Antibody substitutions against a Bacillota diguanylate cyclase and metal dependent phosphohydrolase

An arginine on a target helix stood out at this site, with the starting antibody Fv engaging both its charged side chain and its backbone. The target was a diguanylate cyclase and metal dependent phosphohydrolase from Bacillota, possibly just one domain of it.

Target sequence: MLLVNLYNVAKCVLAHHEKYDGTGHPLGLKGKEIPVIARIINVADSYDVMTHDRVYKKAIKKDDAIRELKRCSGSQFDPDIVEHFIKHIK

Starting Fv: VH: QVQLQESGGDLVKPGGSLRLSCAASGFTFSSYNMNWVRQAPGKGLEWLSSIYAKLEDTNYADSVKGRFTISRDNAKNSLYLQMNSLRAEDTAVYYCAREIVGGIFSSYFDYWGQGTLVTVSS VL: QSALTQPPSASGSPGQSVTISCTGTSSDVEYLDSVSWYQQHPGKAPKLMIYEVSKRPSGVPDRFSGSKSGNTASLTVSGLQAEDEADYFCSSSLFAYPQVFGGGTKLTVL

Co-folded model of the target and the binder:
Amino acid sequence: MLLVNLYNVAKCVLAHHEKYDGTGHPLGLKGKEIPVIARIINVADSYDVMTHDRVYKKAIKKDDAIRELKRCSGSQFDPDIVEHFIKHIK
Amino acid sequence: QVQLQESGGDLVKPGGSLRLSCAASGFTFSSYNMNWVRQAPGKGLEWLSSIYAKLEDTNYADSVKGRFTISRDNAKNSLYLQMNSLRAEDTAVYYCAREIVGGIFSSYFDYWGQGTLVTVSS
Amino acid sequence: QSALTQPPSASGSPGQSVTISCTGTSSDVEYLDSVSWYQQHPGKAPKLMIYEVSKRPSGVPDRFSGSKSGNTASLTVSGLQAEDEADYFCSSSLFAYPQVFGGGTKLTVL
């Protein structure tokens, strides 16, 4: 349960397309400059997209989605968030 | 200036083993996923294996799974491929390549080494 | 391991344009911008020419361009020069599956 005022919520929404290595948008934030909630949403949303059927793509297996999160760790994703997320979804 | 240099290619008999090395310089090696790709004489490119920068995971093509082991030593800026139970069809030039992650479902290899030749014959 | 189809050869005269196709599936080509192109001269390592369908790395001349339509990605080499004679491979990388290369196209400059 995290309480943020309207400004902090808007900042997290804008930042969840940032990549951990600083190559994302709109601000090009890098590493821990990205709000922690945005770093969590980035991982969780990507996992959700991979593990649920989409119009153009079948869901992939849990183990393959976990491997893909690990492949993108340090680039797209915060490695610490990925590690904790993986433990959580066992 | 990014540089990758493979070594360790040799002539070996079927069933033998060989360890390839790839020396990296000009970039922060520990921050990049690394890959091995091979090319049989007169043939196309075949991806073999990846090792990730973070969270110490690996991936293998079915053709080499169980026989080849990818590893890295970040302190030495080196990538390795241990090849066991070698077969004639493993004869190829072996390349190491640096991966750029474009995102989920996207990557490409922006730098390649010059390759090392492995010949497996009786 | 080749799920991407390329013509085995292509040719053109100096100064002309040539286009090399790479046909895959909707998950390999159409719905994702994941196709890359590599140039390989004889006895040399591959070199990245195009990534994410249409982007050029620094140092690659703008006469190399990439595009896609449906399940087909294309590499176009305009203003063809003798040094463009090489093999060209397309590639697609989809998440946890092995990266896939096309069979390659030998480009001849006439």
């Amino acid at each position: 349960m995290l309480l943020v005022n309207l400004y902090n919520v808007a900042k997290c929404v804008l930042a969840h397309h940032e990549k951990y290595d600083g190559t994302g948008h709109p601000l090009g934030l890098k590493g821990k400059e990205i709000p922690v909630i945005a770093r969590i949403i980035n991982v969780a949303d990507s996992y959700d997209v991979m593990t649920h059927d989409r119009v153009y793509k079948k869901a992939i297996k849990k183990d393959d989605a976990i491997r893909e999160l690990k492949r993108c760790s340090g680039s797209q994703f915060d490695p610490d968030i990925v590690e904790h997320f993986i433990k959580h979804i066992k | 200036q990014v540089q990758l240099q493979e070594s360790g290619g040799d002539l070996v008999k079927p069933g033998g083993s060989l360890r390839l090395s790839c020396a990296a310089s000009g970039f922060t090696f520990s921050s990049y996923n690394m890959n091995w790709v091979r090319q049989a004489p007169g043939k196309g490119l075949e991806w073999l294996s990846s090792i990730y920068a973070k969270l110490e995971d690996t991936n293998y093509a079915d053709s080499v799974k169980g026989r080849f082991t990818i590893s890295r030593d970040n302190a030495k800026n080196s990538l390795y491929l241990q090849m066991n139970s070698l077969r004639a069809e493993d004869t190829a030039v072996y390349y190491c390549a640096r991966e750029i992650v474009g995102g989920i479902f996207s990557s490409y290899f922006d730098y390649w080494g010059q390759g090392t030749l492995v010949t497996v014959s009786s | 391991q080749s799920a991407l189809t390329q013509p085995p050869s292509a040719s053109g005269s100096p100064g002309q344009s040539v286009t090399i196709s790479c046909t895959g599936t909707s998950s390999d080509v159409e719905y994702l911008d994941s196709v890359s192109w590599y140039q390989q001269h004889p006895g040399k390592a591959p070199k990245l020419m195009i990534y994410e369908v249409s982007k050029r790395p620094s140092g690659v001349p703008d006469r190399f361009s990439g595009s896609k339509s449906g399940n087909t990605a294309s590499l176009t080499v305009s203003g063809l020069q003798a040094e463009d004679e090489a093999d060209y491979f397309c590639s697609s990388s989809l998440f946890a599956y092995p990266q896939v290369f096309g069979g390659g196209t030998k480009l001849t400059v006439l």

All structures and binding outcomes here were computed, not measured. Numbering runs sequentially along each chain. Antibody residues are marked VH or VL, and unmarked residues belong to the target.

That arginine was Arg71. VH CDR-H2 lay against it and its neighbours Arg67 and Lys70, CDR-H3 reached toward Met50, Glu68 and Phe77, and VL CDR-L3 touched Lys57, Ile60 and Asp64. Each variant was built on the baseline, meaning the best design so far, and compared with it.

1. VH Lys54 to Tyr, in CDR-H2, scored about level with the baseline and was not kept. The lysine had rested against Ser73, Gly74 and Pro79, whereas the tyrosine met Lys70, Ser73 and Val82. Meanwhile VH Leu55 lost Lys70 and Val82, and VH Asp57 stopped packing against Lys70. The ring apparently just took over its neighbours' surface.

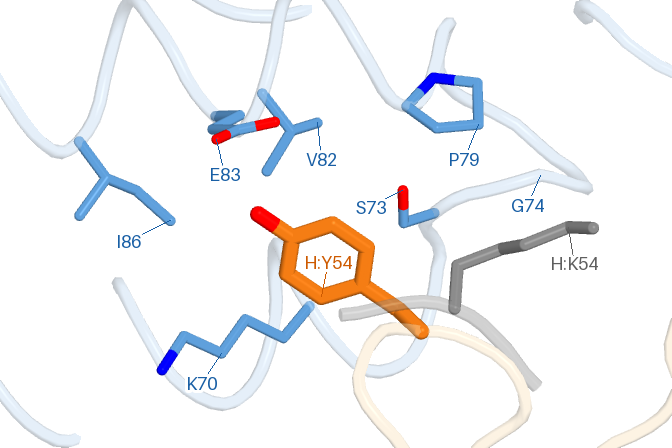
VH Lys54 to Tyr near Lys70, Ser73, Pro79 and Val82, with the old side chain gray, the new one orange and target residues blue. These views use one predicted model apiece and draw its polar contacts as dashes; some don't hold up in repeat predictions, and the text doesn't count them.

2. VH Ile104 to Ala, in CDR-H3, was predicted to be damaging. The isoleucine had nestled among Ser46, Met50, Glu68 and Phe77, with its backbone hydrogen bonded to Gln76. The variant had no reliable pose, but a lone methyl group would probably leave this partly hydrophobic patch underfilled.

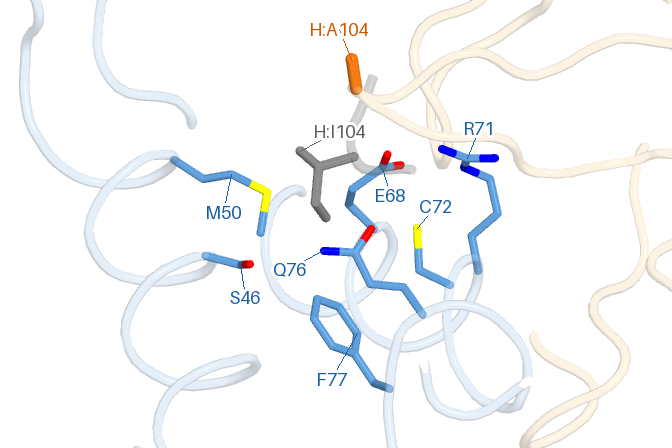
VH Ile104 to Ala, overlaid on the earlier pose beside Ser46, Met50, Glu68 and Phe77.

3. VH Tyr52 to Asp, in CDR-H2, ranked far lower. The tyrosine had lain against Arg67, Lys70 and Arg71, and without it the complex could not be modelled confidently. An acid might seem a natural partner for these basic residues, but their long side chains also offer packing surface, which a short aspartate probably could not cover.

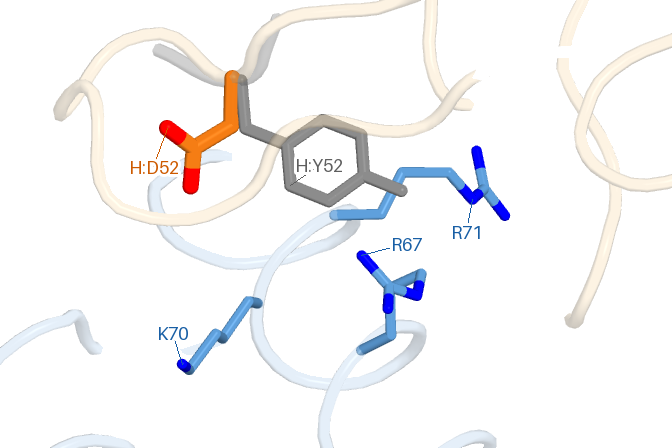
VH Tyr52 to Asp, placed on the earlier pose with Arg67, Lys70 and Arg71.

4. VL Tyr97 to Phe, in CDR-L3, scored below the baseline. The tyrosine had only grazed Asp64, yet removing its hydroxyl left the pose uncertain. So faint a contact did not explain the loss.

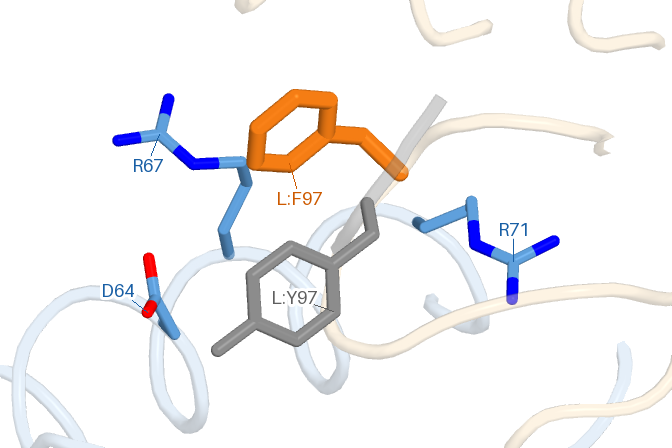
VL Tyr97 to Phe with Asp64, Arg67 and Arg71.

5. With VL Ser27 changed to Ile in CDR-L1, the design ranked lower. The serine had no persistent target contact, and the variant gave no dependable pose. A branched hydrophobic residue might have disturbed the loop, though the contacts offered no explanation.

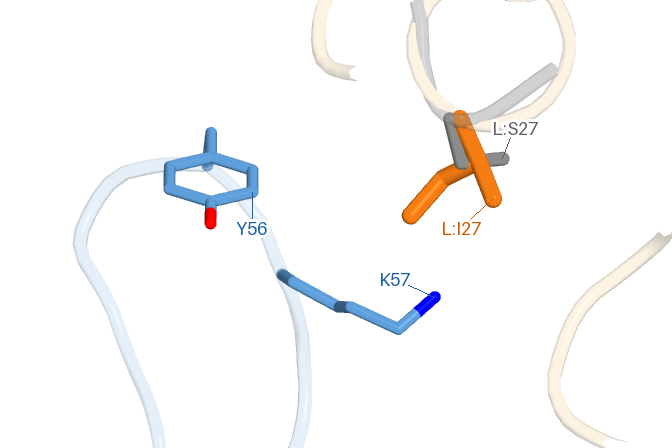
VL Ser27 to Ile, superimposed on the earlier pose with Tyr56 and Lys57.

6. VH Lys54 to Leu, VH Asn59 to Gln and VL Phe95 to Tyr were together predicted to be damaging. The lysine had touched Ser73, Gly74 and Pro79, the CDR-H2 asparagine Arg67, and the CDR-L3 phenylalanine Lys57 and Ile60. No trustworthy pose emerged, and the blame could not be assigned to any one substitution.

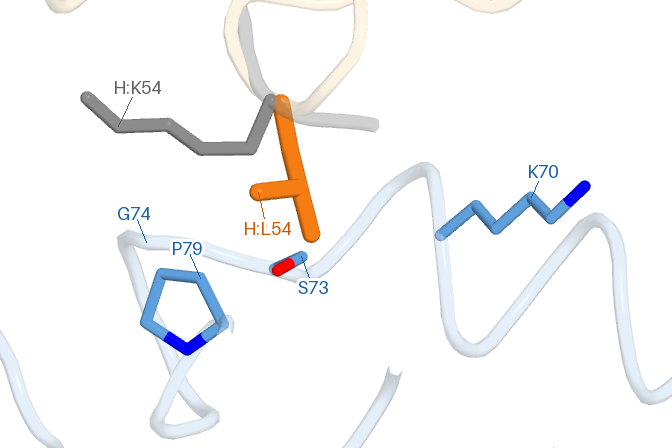
VH Lys54 to Leu, overlaid on the earlier pose near Lys70, Ser73, Gly74 and Pro79.

7. VH Tyr52 to Trp scored below the baseline. Tryptophan preserved aromatic character opposite Arg67, Lys70 and Arg71, but the model could not place the antibody with confidence. Taken with the aspartate result, this suggested that tyrosine's particular size and shape mattered.

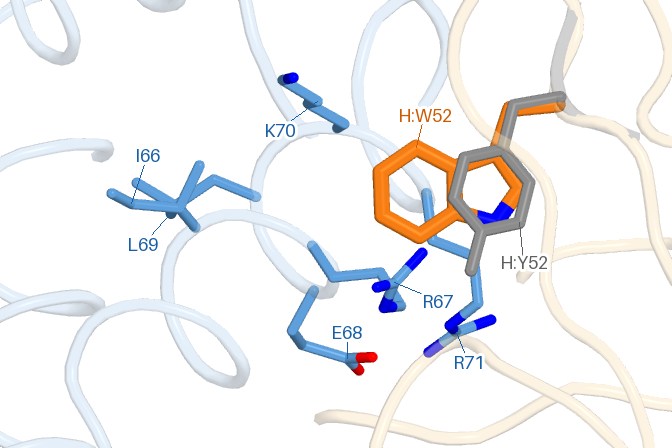
VH Tyr52 to Trp, set on the earlier pose beside Arg67, Lys70 and Arg71.

8. VH Phe105 to Gly, in CDR-H3, ranked far higher and became the baseline. The ring's contacts with Met50 and Lys57 went, while the backbone hydrogen bond to Glu68 survived. VH Ser106 gained a backbone hydrogen bond to Arg71, and VL Phe95 now reached Met50. Removing the bulk plausibly let the loop settle against the helix, with VL covering some of the vacated surface.

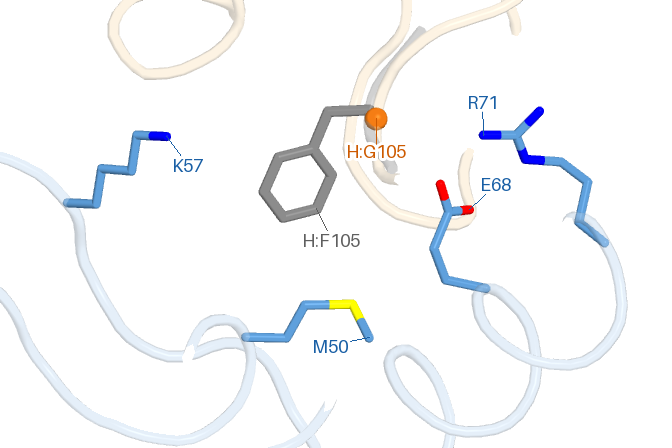
VH Phe105 to Gly with Met50, Lys57, Glu68 and Arg71.

9. VH Lys54 to Tyr, on this new background, scored below the baseline. Where lysine had touched Ser73 and Pro79, tyrosine also reached Lys70, Val82 and Glu83. However, VH Leu55 lost Lys70, Ser73 and Val82, so the ring's wider footprint seemed to come at the leucine's expense.

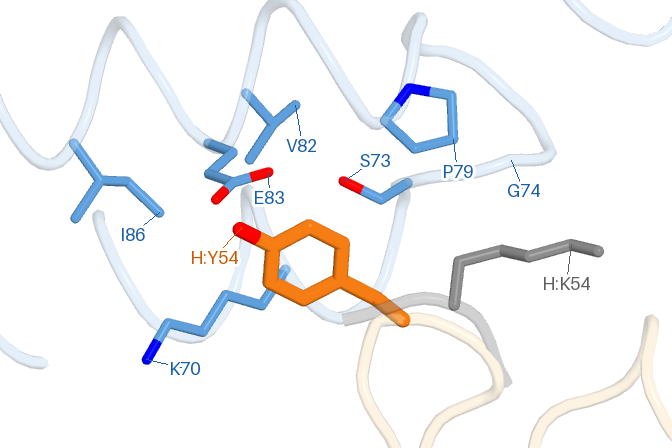
VH Lys54 to Tyr among Lys70, Ser73, Pro79, Val82 and Glu83.

10. VH Lys54 to Tyr, combined with VL Ser93 to Phe and VL Ala96 to Leu in CDR-L3, was predicted to be advantageous, and all three were carried forward. This time the tyrosine stayed by Ser73 and Pro79 and added Gly74, while VH Leu55 gave up only Ser73. VL Phe93 packed against Glu68 and Arg71, where serine had made no lasting contact. VL Leu96 lost the alanine's packing on Asp64 and its backbone hydrogen bond to Glu68. The new ring beside Arg71 was a plausible contributor, but neither VL substitution was tested alone.

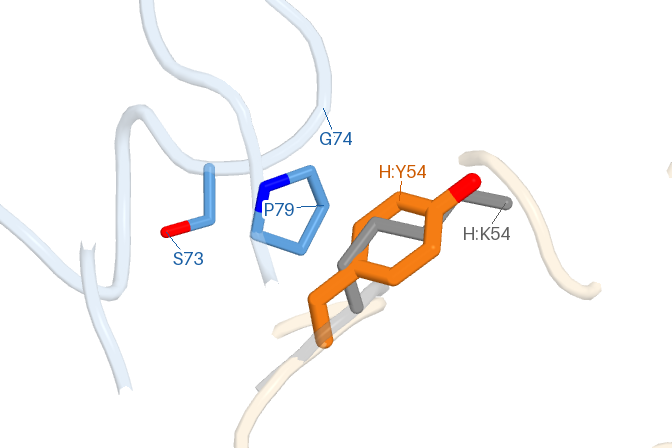
VH Lys54 to Tyr against Ser73, Gly74 and Pro79.

11. VH Val101 to Pro, in CDR-H3, ranked lower. Valine had touched Cys72 and Ser75, and proline retained only Ser75. Elsewhere, VH Asn59 exchanged packing on Arg67 for a hydrogen bond. The lost cysteine contact or proline's constrained backbone may have been responsible.

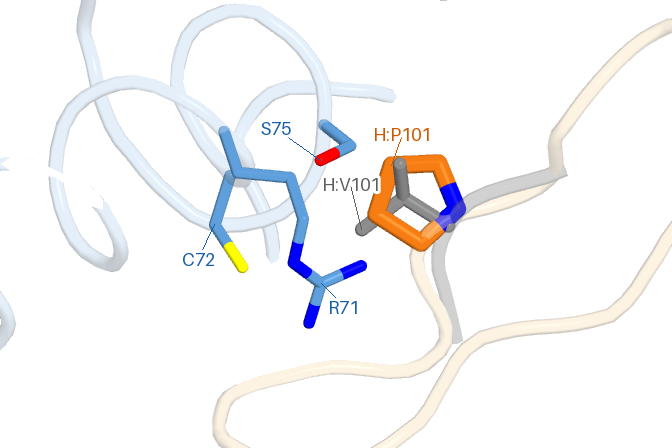
VH Val101 to Pro beside Arg71, Cys72 and Ser75.

12. Changing VH Leu55 to Pro in CDR-H2 was predicted to be damaging. Leucine had spanned Lys70, Val82 and Glu83, but proline reached only Lys70, and VH Asn59 also stopped packing on Arg67. The compact ring probably lacked the reach to cover hydrophobic Val82.

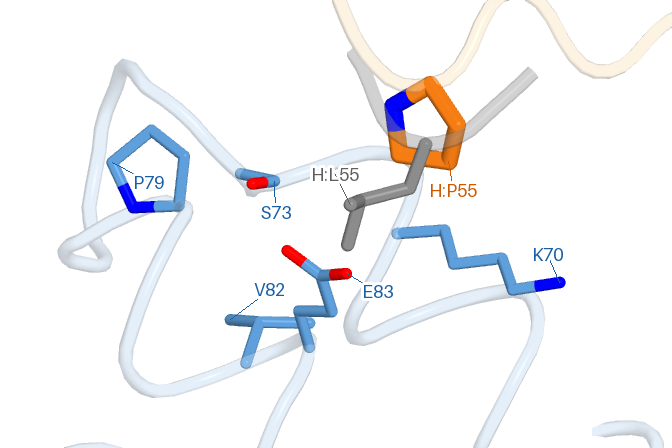
VH Leu55 to Pro with Lys70, Val82 and Glu83.

13. VH Ile104 to Trp scored far below the baseline. The pose shifted, and tryptophan merely brushed Lys19 and Gln76 instead of occupying the isoleucine's place by Met50 and Phe77. Backbone hydrogen bonds from VH Gly102 to Lys19, VH Gly103 to Arg71 and VH Gly105 to Glu68 disappeared, although VH Gly105 found one to Arg71. With alanine apparently too small and tryptophan too large, this looked like a tightly sized pocket.

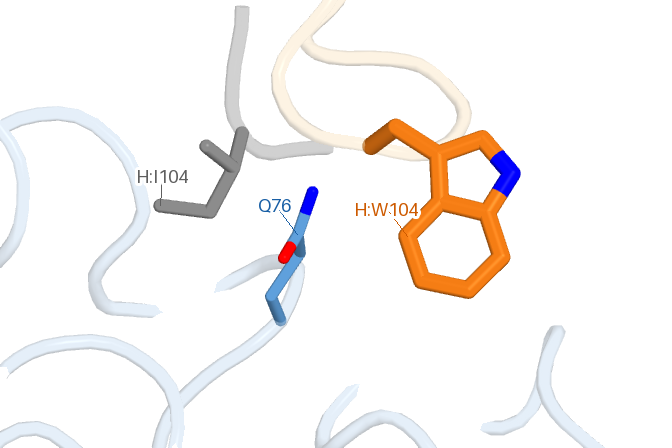
VH Ile104 to Trp near Gln76, with the old binder overlaid on the new pose.

14. VH Glu99 to Arg, in CDR-H3, ranked far lower. The glutamate had formed a salt bridge with Arg71, and the variant yielded no convincing pose. Reversing the charge presumably replaced attraction with repulsion at the centre of the site.

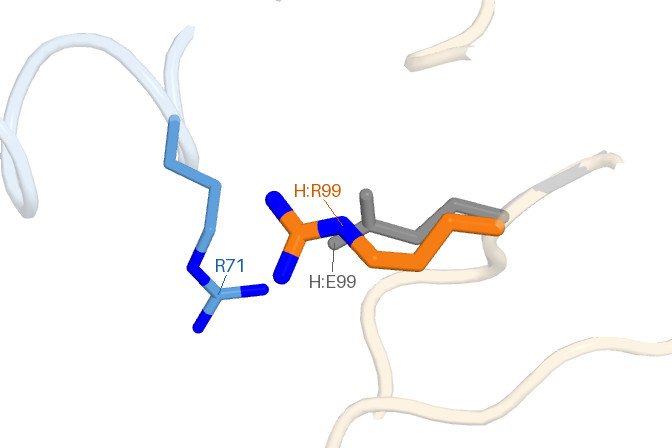
VH Glu99 to Arg, laid over the earlier pose with Arg71.

15. VH Tyr52 to Trp, on the current baseline, was predicted to be severely damaging. The indole still contacted Arg67, Lys70 and Arg71, but VH Asp57 lost its packing on Lys70 and VH Asn59 its packing on Arg67. A new hydrogen bond from VH Asn59 to Arg67 and a salt bridge from VL Glu30 to Lys57 did not compensate. The larger ring may have crowded its CDR-H2 neighbours.

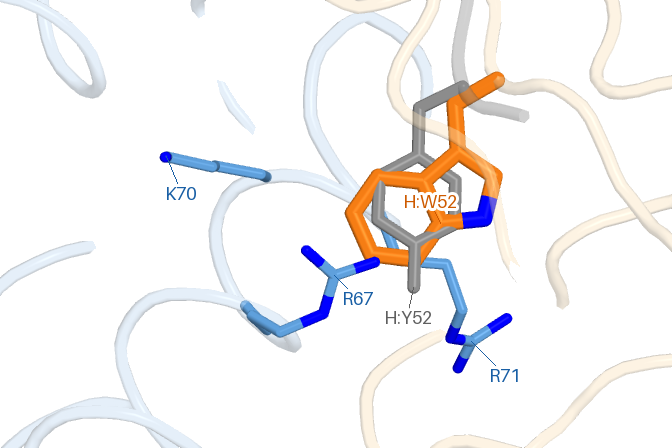
VH Tyr52 to Trp against Arg67, Lys70 and Arg71.

16. VH Gly102 to Arg, in CDR-H3, scored above the baseline and was kept. The backbone hydrogen bond to Lys19 persisted, and the new side chain made no steady contact of its own. VL Glu30 gained a salt bridge with Lys57 and VL Leu96 packed on Asp64, while VL Phe95 lost Ile60. The benefit may have been indirect, and the contacts did not settle its cause.

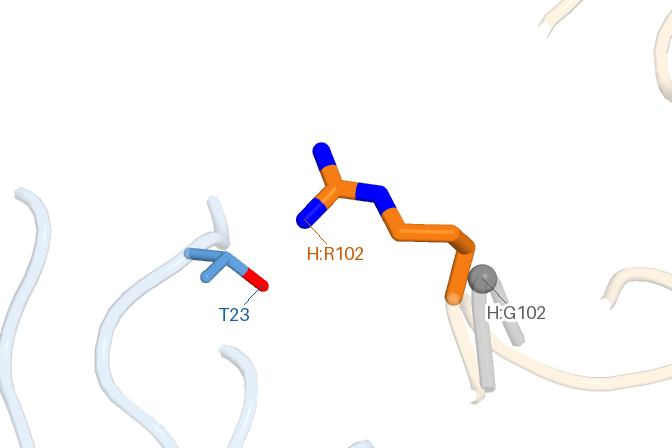
VH Gly102 to Arg near Thr23.

The best design was variant 16, which ranked far higher than the start and had a confidently predicted interface. It carried VH Lys54 to Tyr, VH Gly102 to Arg, VH Phe105 to Gly, VL Ser93 to Phe and VL Ala96 to Leu.

Final Fv: VH: QVQLQESGGDLVKPGGSLRLSCAASGFTFSSYNMNWVRQAPGKGLEWLSSIYAYLEDTNYADSVKGRFTISRDNAKNSLYLQMNSLRAEDTAVYYCAREIVRGIGSSYFDYWGQGTLVTVSS VL: QSALTQPPSASGSPGQSVTISCTGTSSDVEYLDSVSWYQQHPGKAPKLMIYEVSKRPSGVPDRFSGSKSGNTASLTVSGLQAEDEADYFCSSFLFLYPQVFGGGTKLTVL

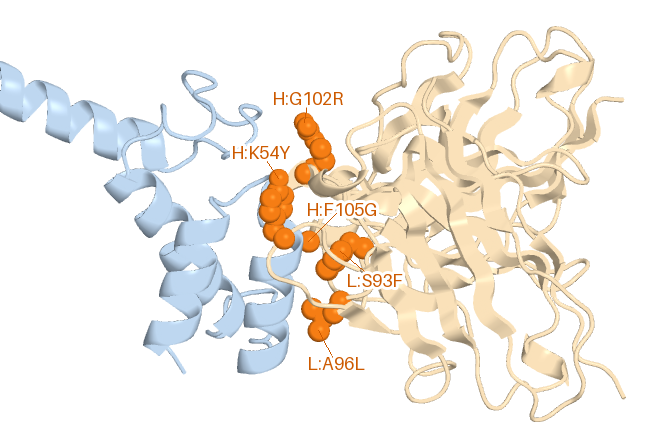
The final complex, with the target pale blue, the binder pale orange and side chains differing from the start as orange spheres.

The predictions favored a binder organized around Arg71, with an acid at VH position 99 to pair with it and a tyrosine at VH 52 lying across Arg67, Lys70 and Arg71. They also favored a medium-sized aliphatic residue, here isoleucine, at VH 104 beside Met50 and Phe77. Glycine was preferred to phenylalanine at VH 105, in a loop whose backbone hydrogen bonded to Lys19, Glu68, Arg71 and Gln76.

Around that core, the models preferred VH Val101 against Cys72, VH Leu55 against Val82, and arginine over glycine at VH 102. VH Tyr54, VL Phe93 and VL Leu96 were supported only as a set. The predictions argued against a positive charge at VH 99, much smaller or larger residues at VH 52 and 104, proline at VH 55 or 101, and casual changes to VL Ser27 or VL Tyr97, despite their minimal contact with the target.